Nanobody mutations against a bacterial peptidase A2 domain-containing protein

Target sequence: MSSFKVAVICINPLDKNKTTPALEALVDTGSELTWMPSELLAAAEITPVKKALFVTATGEKVQREIGYAIIRAEGFETNDEVVFAKQGDAVLLGVRTLEGFSVTVDNIAHRLIARASLAASFRRI

Starting nanobody: QLQLVETGGGLVKPGGSLRLSCVVSGFAVGDQSMAWVRQAPGKELEWVSSIDKGGSSTYYEDSVKGRFTISTDNAKNTLYLQMSSLKPEDTAVYYCARATFGRRYIRIEHWGQGTQVTVSS

The predicted pose of the binder on its target:
């Protein structure tokens, strides 16, 4: 599977003036969540709210903190959970964030492409 | 709201069997991937087994393969761990949890209070 990076920022949902710098993250549909450096999230005053256990295919186990952020990349934006990555962790744009953007991943053009929305509209009669 | 309640632990001799149950409230057990994890005294949490949503694939840590079986009963909204040929190193508190499968990793969120399994002569 082809991979590429995009510039990602995280925005504090409680104070939209507080953001991380833009950082290249690997677009990775193999990762459920987006992973961003803990120091950058903390400097934007994005705080962890819970912990989870992550187990890789090689059996490595790591416990990491998770918080909420507004995540923006390539003009798309959504509110999602973000993993507080430690030194040595990959910086990833995960599939749940991509679904929240309502995009598809164009692995040939190395871009995120807006998905046609078939959102259900409920009408009152 | 969301609750996971583990039962079925106890004291058992080496070579014995136990069946752990995890009654799920707040979501349908068949709609989520699920896992069993355990923690022995003084040790870190260890992944034991997982079952994907829909129940079609099961996964086991190497030391329990062939001895443990994970399953669900959607009608009772319950996750099970059938344990056979138990060994002293299986002594631990066992927890059921929700899991999310990905190619890079499985995320496990802990959420029962656990049930104690003690394997001792």
């Amino acid at each position: 599977m082809s991979s590429f990076k995009v510039a990602v920022i995280c925005i504090n949902p409680l104070d939209k003036n507080k953001t991380t710098p833009a950082l290249e993250a690997l677009v990775d549909t193999g990762s459920e969540l987006t992973w961003m450096p803990s120091e950058l999230l903390a400097a934007a005053e994005i705080t962890p709210v819970k912990k989870a256990l992550f187990v890789t295919a090689t059996g490595e186990k790591v416990q990491r903190e998770i918080g909420y952020a507004i995540i923006r990349a390539e003009g798309f934006e959504t509110n999602d959970e973000v993993v507080f990555a430690k030194q040595g962790d990959a910086v990833l744009l995960g599939v749940r964030t991509l679904e929240g953007f309502s995009v598809t991943v164009d692995n040939i053009a190395h871009r995120l492409i807006a998905r046609a929305s078939l959102a259900a509209s409920f009408r009152r009669i | 709201q969301l609750q996971l309640v583990e039962t079925g632990g106890g004291l058992v001799k080496p070579g014995g069997s136990l069946r752990l149950s995890c009654v799920v409230s707040g979501f349908a057990v068949g709609d989520q991937s699920m896992a069993w994890v355990r923690q022995a005294p003084g040790k870190e949490l260890e992944w034991v087994s997982s079952i994907d949503k829909g129940g079609s694939s099961t996964y086991y840590e190497d030391s329990v393969k062939g001895r443990f079986t994970i399953s669900t009963d959607n009608a009772k909204n319950t996750l099970y761990l059938q344990m056979s040929s138990l060994k002293p190193e299986d002594t631990a508190v066992y927890y059921c949890a929700r899991a999310t499968f990905g190619r890079r990793y499985i995320r496990i969120e802990h959420w029962g209070q656990g049930t104690q399994v003690t394997v001792s002569s």

The site on this peptidase A2 domain-containing protein combines a loop carrying acidic Asp28 and Glu32 with a strand running from Lys50 through hydrophobic Ala52, Leu53, Phe54 and Val55. The nanobody meets both mainly through its CDR3 loop.

All structures and outcomes here come from computer prediction, and none is measured. Numbering is sequential along each chain. Each mutant is made from, and compared with, the parent, the best design so far.

1. What do V29I in CDR1 and T100S and R107M in CDR3 do together? Binder Val29 has no steady contact, Thr100 rests against target Glu32, and Arg107 forms a salt bridge with that glutamate.

Prediction: Binding is weaker in the model, which cannot place the mutant reliably. Uncharged methionine cannot keep the salt bridge, a plausible cause, although the other mutations may contribute.

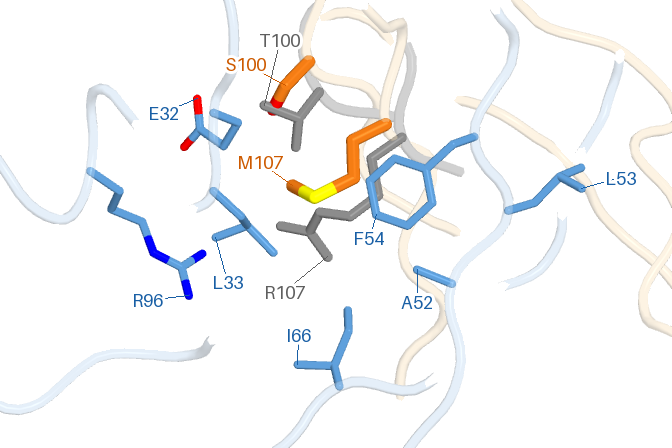
R107M and T100S near target Glu32 and Phe54, with old side chains gray, new ones orange and target residues blue. In every panel, a dashed line is a polar contact in that particular model; the text counts only contacts that most of the models share.

2. How do G102Y, Y105W and I106L in CDR3 fare? Binder Gly102 grazes target Gly30, Tyr105 hydrogen-bonds to target Ser31 and Trp35, and Ile106 pairs its backbone with target Val55.

Prediction: This mutant is less likely to bind, and its position is uncertain. Tryptophan lacks tyrosine's hydroxyl and may disrupt its hydrogen bonds, but the three effects cannot be separated.

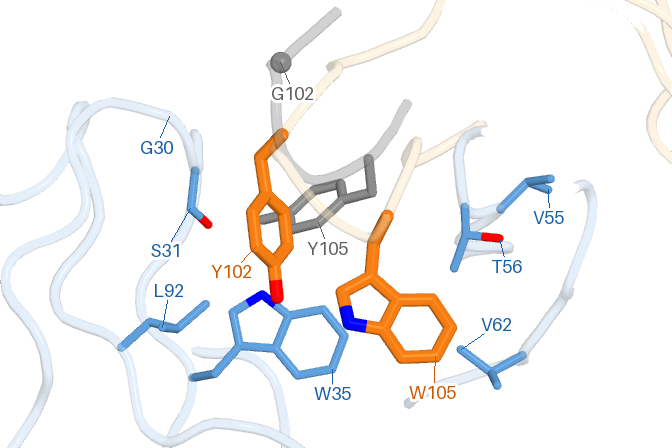
Y105W and G102Y beside target Gly30, Ser31 and Trp35.

3. What follows from R104N? In CDR3, Arg104 forms a salt bridge with target Asp28, bonds to the backbone of Gly30 and touches Ser31 and Leu92.

Prediction: The mutation is expected to impair binding, and no dependable complex emerges. Asparagine is short and neutral, so it probably cannot replace arginine's reach and charge.

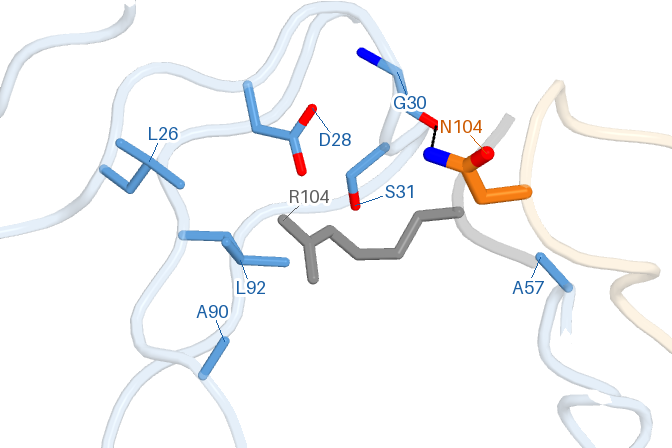
R104N with target Asp28, Gly30 and Leu92.

4. Does I106M matter? The binder's Ile106 holds target Val55 through a hydrogen bond between backbones.

Prediction: Modelled binding is far stronger, and this mutant becomes the parent. Met106 makes the same bond, so the contacts do not explain the gain. A flexible, unbranched side chain may settle more easily beside the target strand.

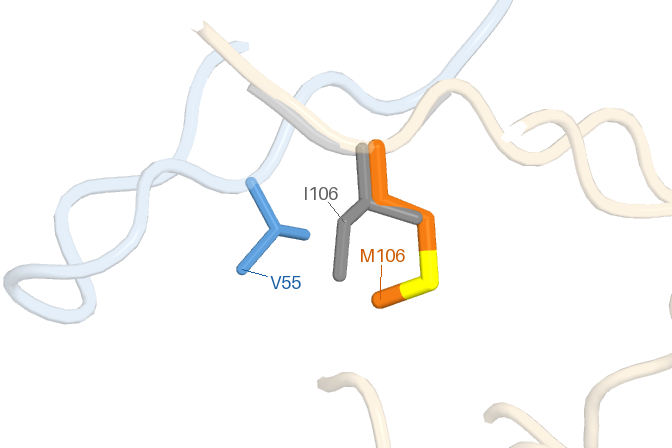
I106M next to target Val55.

5. What happens with R104F? The parent's Arg104 pairs with target Asp28 and lies against Gly30, Ser31 and Leu92.

Prediction: Computed binding is far weaker, with no reliable placement. A phenyl ring could suit a leucine neighbor but offers aspartate no opposite charge, which is probably the greater need.

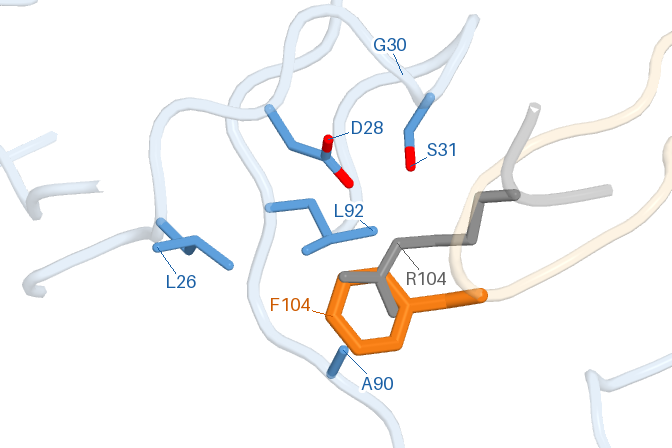
R104F among target Leu26, Asp28 and Leu92.

6. What is the effect of R107G? Binder Arg107 bridges to target Glu32 and touches Leu33, Ala52 and Phe54, while lying near the target's positive Lys50 and Arg96.

Prediction: By the model, the mutant is much less likely to bind and has no clear pose. Losing the salt bridge and packing, perhaps with a looser backbone, seems to outweigh any relief from repulsion.

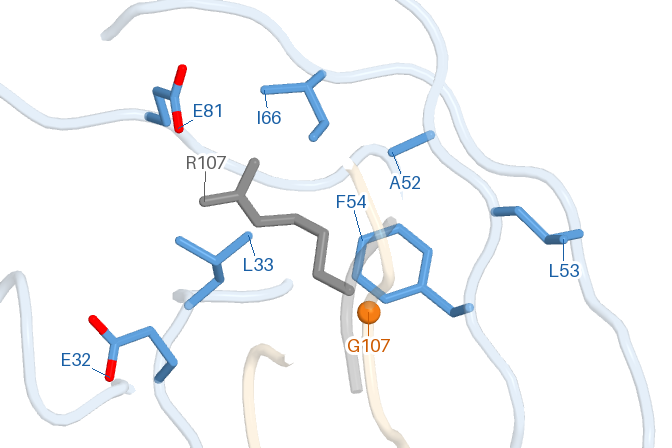
R107G facing target Glu32, Ala52 and Phe54.

7. What does G102S do? The binder's Gly102 has no side chain and only brushes target Gly30.

Prediction: The mutation is expected to improve binding and is carried forward. Ser102 hydrogen-bonds to the backbone of target Gly30 and touches Glu32, although binder Arg107 loses contact with target Leu33. A small hydroxyl group plausibly adds a tie to the loop without crowding it.

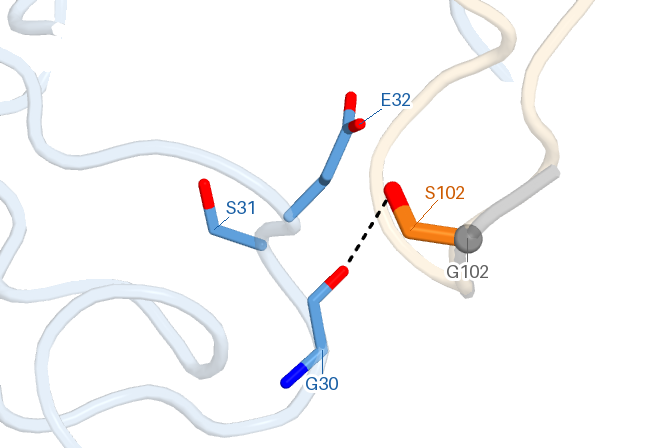
G102S beside target Gly30, Ser31 and Glu32.

8. What if S102G, R104H and M106I are combined? Binder Ser102 bonds to target Gly30, Arg104 pairs with target Asp28, and Met106 now both bonds to and packs against target Val55.

Prediction: Modelled binding weakens sharply, leaving no trustworthy structure. Two favorable mutations are undone, and mostly neutral histidine is an unlikely substitute for arginine, so all three may contribute.

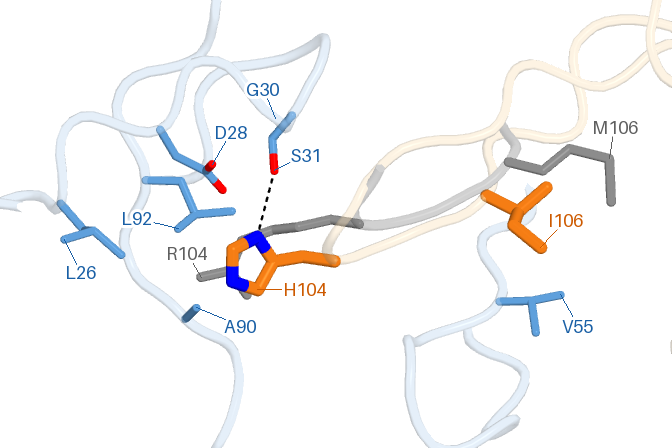
R104H and M106I with target Asp28, Val55 and Leu92.

9. How about R104N, M106F and I108W? Binder Arg104 engages target Asp28, while Met106 and Ile108 in CDR3 make backbone bonds and packing contacts with target Val55 and Leu53, respectively.

Prediction: The set is expected to impair binding severely, and the complex is unresolved. R104N is already unfavorable alone in an earlier parent; whether the two bulky rings add harm is unclear.

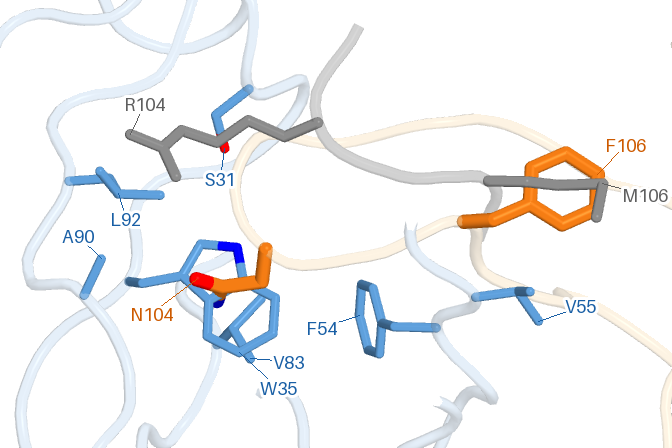
R104N and M106F laid onto the parent's pose, near target Ser31, Val55 and Leu92.

10. What comes of T100I, S102Y and R107Q? All three parent residues contact target Glu32, Arg107 through a salt bridge.

Prediction: Binding is far less likely, and the model settles on no arrangement. Glutamine removes the charge while tyrosine may crowd the target loop, though no single cause is isolated.

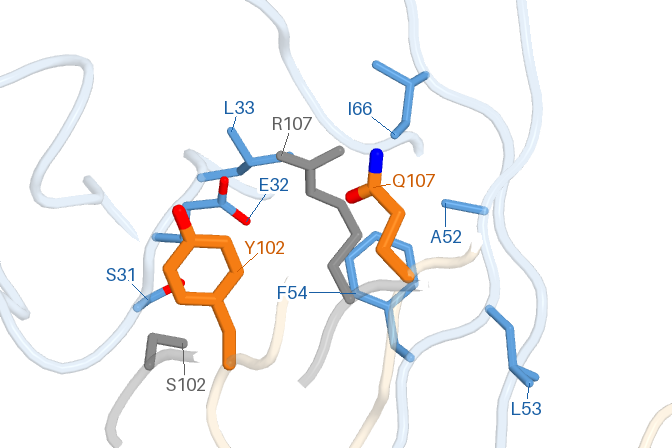
R107Q and S102Y laid onto the parent's pose, near target Ser31, Glu32 and Phe54.

11. What do R103W, R104H and Y105F do? In CDR3, Arg103 bonds to the backbone of target Gly30, Arg104 pairs with target Asp28, and Tyr105 hydrogen-bonds to target Ser31, Trp35 and the backbone of Glu32 and Leu33.

Prediction: Computed binding is much weaker, without a credible pose. Removing two positive charges and a hydroxyl probably dismantles much of the polar network, but each mutation's share is unknown.

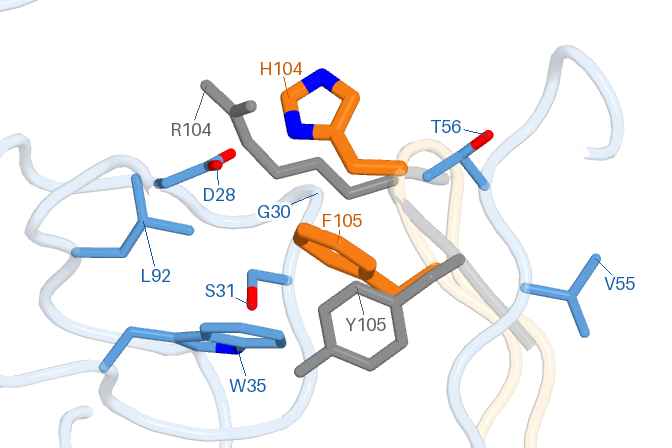
Y105F and R104H near target Asp28, Ser31 and Trp35.

12. How does S102T compare? The binder's Ser102 bonds to the backbone of target Gly30 and rests against Glu32.

Prediction: Binding is far weaker in the model. Thr102 keeps both contacts, and binder Arg107 even regains target Leu33, so the contacts leave the loss unexplained. Threonine's extra methyl group may strain the local CDR3 conformation.

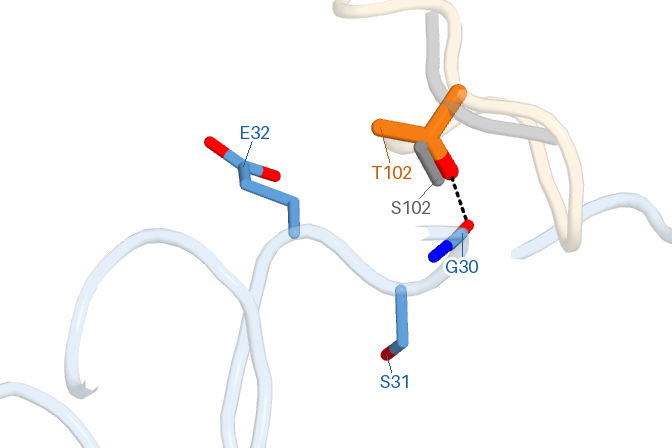
S102T alongside target Gly30, Ser31 and Glu32.

13. And S102Y alone? It replaces the same binder serine that contacts target Gly30 and Glu32.

Prediction: This mutant is much less likely to bind and cannot be positioned with confidence. Tyrosine carries its hydroxyl beyond a large ring, probably too far out to copy serine's bond.

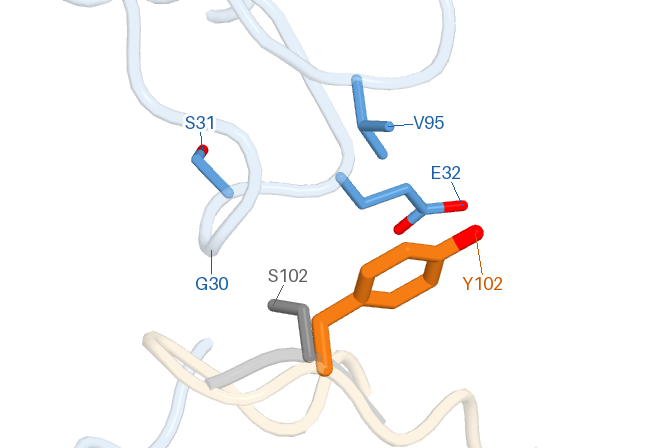
S102Y with target Gly30, Glu32 and Val95.

14. What does R107Y change? Binder Arg107 pairs with target Glu32 and lies against Ala52 and Phe54.

Prediction: The mutation is expected to impair binding greatly. Tyr107 touches target Glu32, Leu33 and Phe54, but the salt bridge is gone, and binder Ser102 and Tyr105 stop packing against Glu32. Aromatic contact apparently cannot replace the charge.

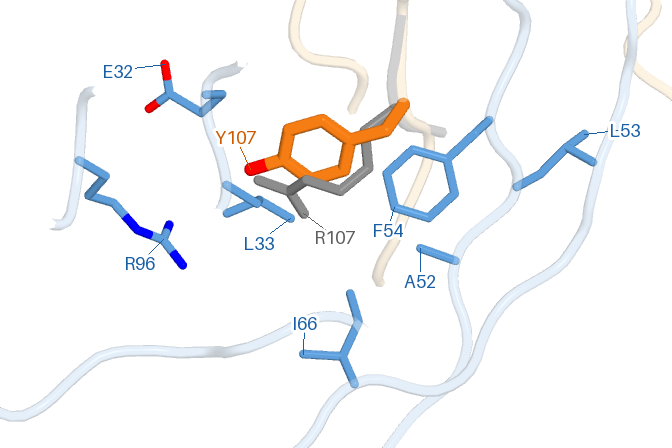
R107Y among target Glu32, Leu33 and Phe54.

15. What about E109F? Near the end of CDR3, Glu109 forms a salt bridge with target Lys50 and touches Ala52.

Prediction: Modelled binding is far weaker, and no convincing complex forms. The likely reason is that a bulky, nonpolar ring leaves the target lysine without its partner.

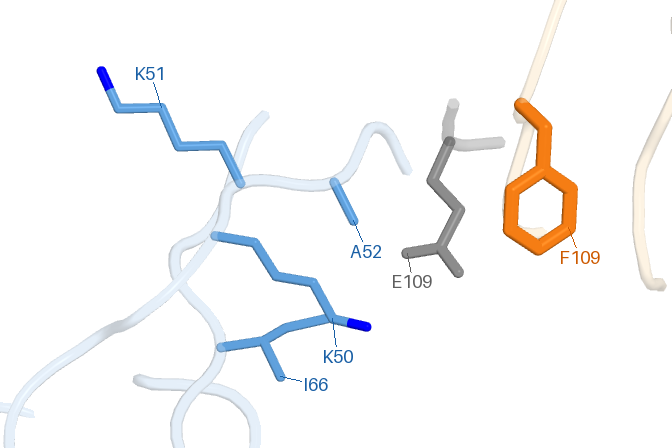
E109F near target Lys50 and Ala52.

16. How do D52R, R107K and I108T fare together? Binder Asp52, in CDR2, has no steady contact, Arg107 bridges to target Glu32 near Lys50 and Arg96, and binder Ile108 bonds to and packs against target Leu53.

Prediction: Computed binding is stronger, and this mutant becomes the parent. Lys107 keeps the salt bridge and packing and no longer lies close to target Lys50. Thr108 keeps the backbone pairing and trades packing for another hydrogen bond to the backbone of target Leu53, which binder framework Leu45 now touches. Binder Arg52 makes no lasting contact. Reduced repulsion and the added bond may both help, but no mutation can be credited alone.

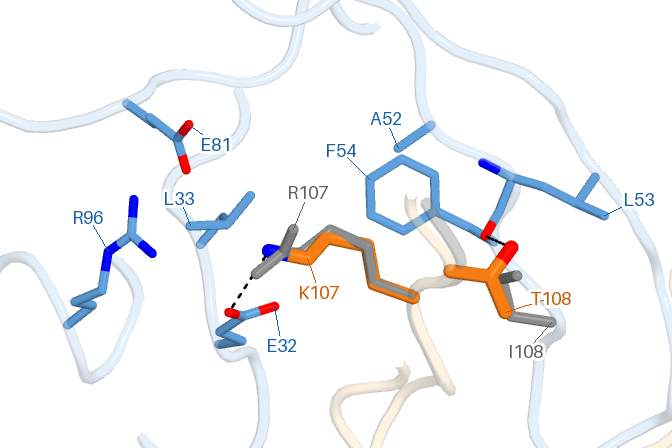
R107K and I108T with target Glu32, Leu53 and Phe54.

The best design overall is mutant 16, carrying D52R, G102S, I106M, R107K and I108T. Its predicted binding is far stronger than that of the starting nanobody.

Final sequence: QLQLVETGGGLVKPGGSLRLSCVVSGFAVGDQSMAWVRQAPGKELEWVSSIRKGGSSTYYEDSVKGRFTISTDNAKNTLYLQMSSLKPEDTAVYYCARATFSRRYMKTEHWGQGTQVTVSS

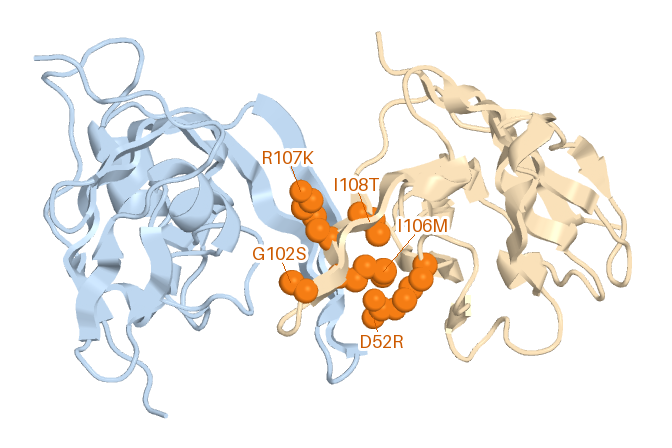
The whole final complex, with the target pale blue, the binder pale orange and side chains that differ from the start as orange spheres.

What does this target want from a binder? The predictions favor a CDR3 that matches three charges: arginine at 104 for target Asp28, lysine or arginine at 107 for target Glu32, and glutamate at 109 for target Lys50. At the target loop they favor a small serine at 102, alongside the hydrogen bonds of binder Arg103 and Tyr105, although those two are changed only in combinations.

Along the target strand, binder positions 106 and 108 pair their backbones with Val55 and Leu53. Methionine is favored at 106, isoleucine or threonine fits at 108, and binder framework Leu45 and Trp47 add hydrophobic packing. The predictions argue against trading any of the three salt bridges for a neutral side chain, even a large aromatic one, and against branching or bulk at 102.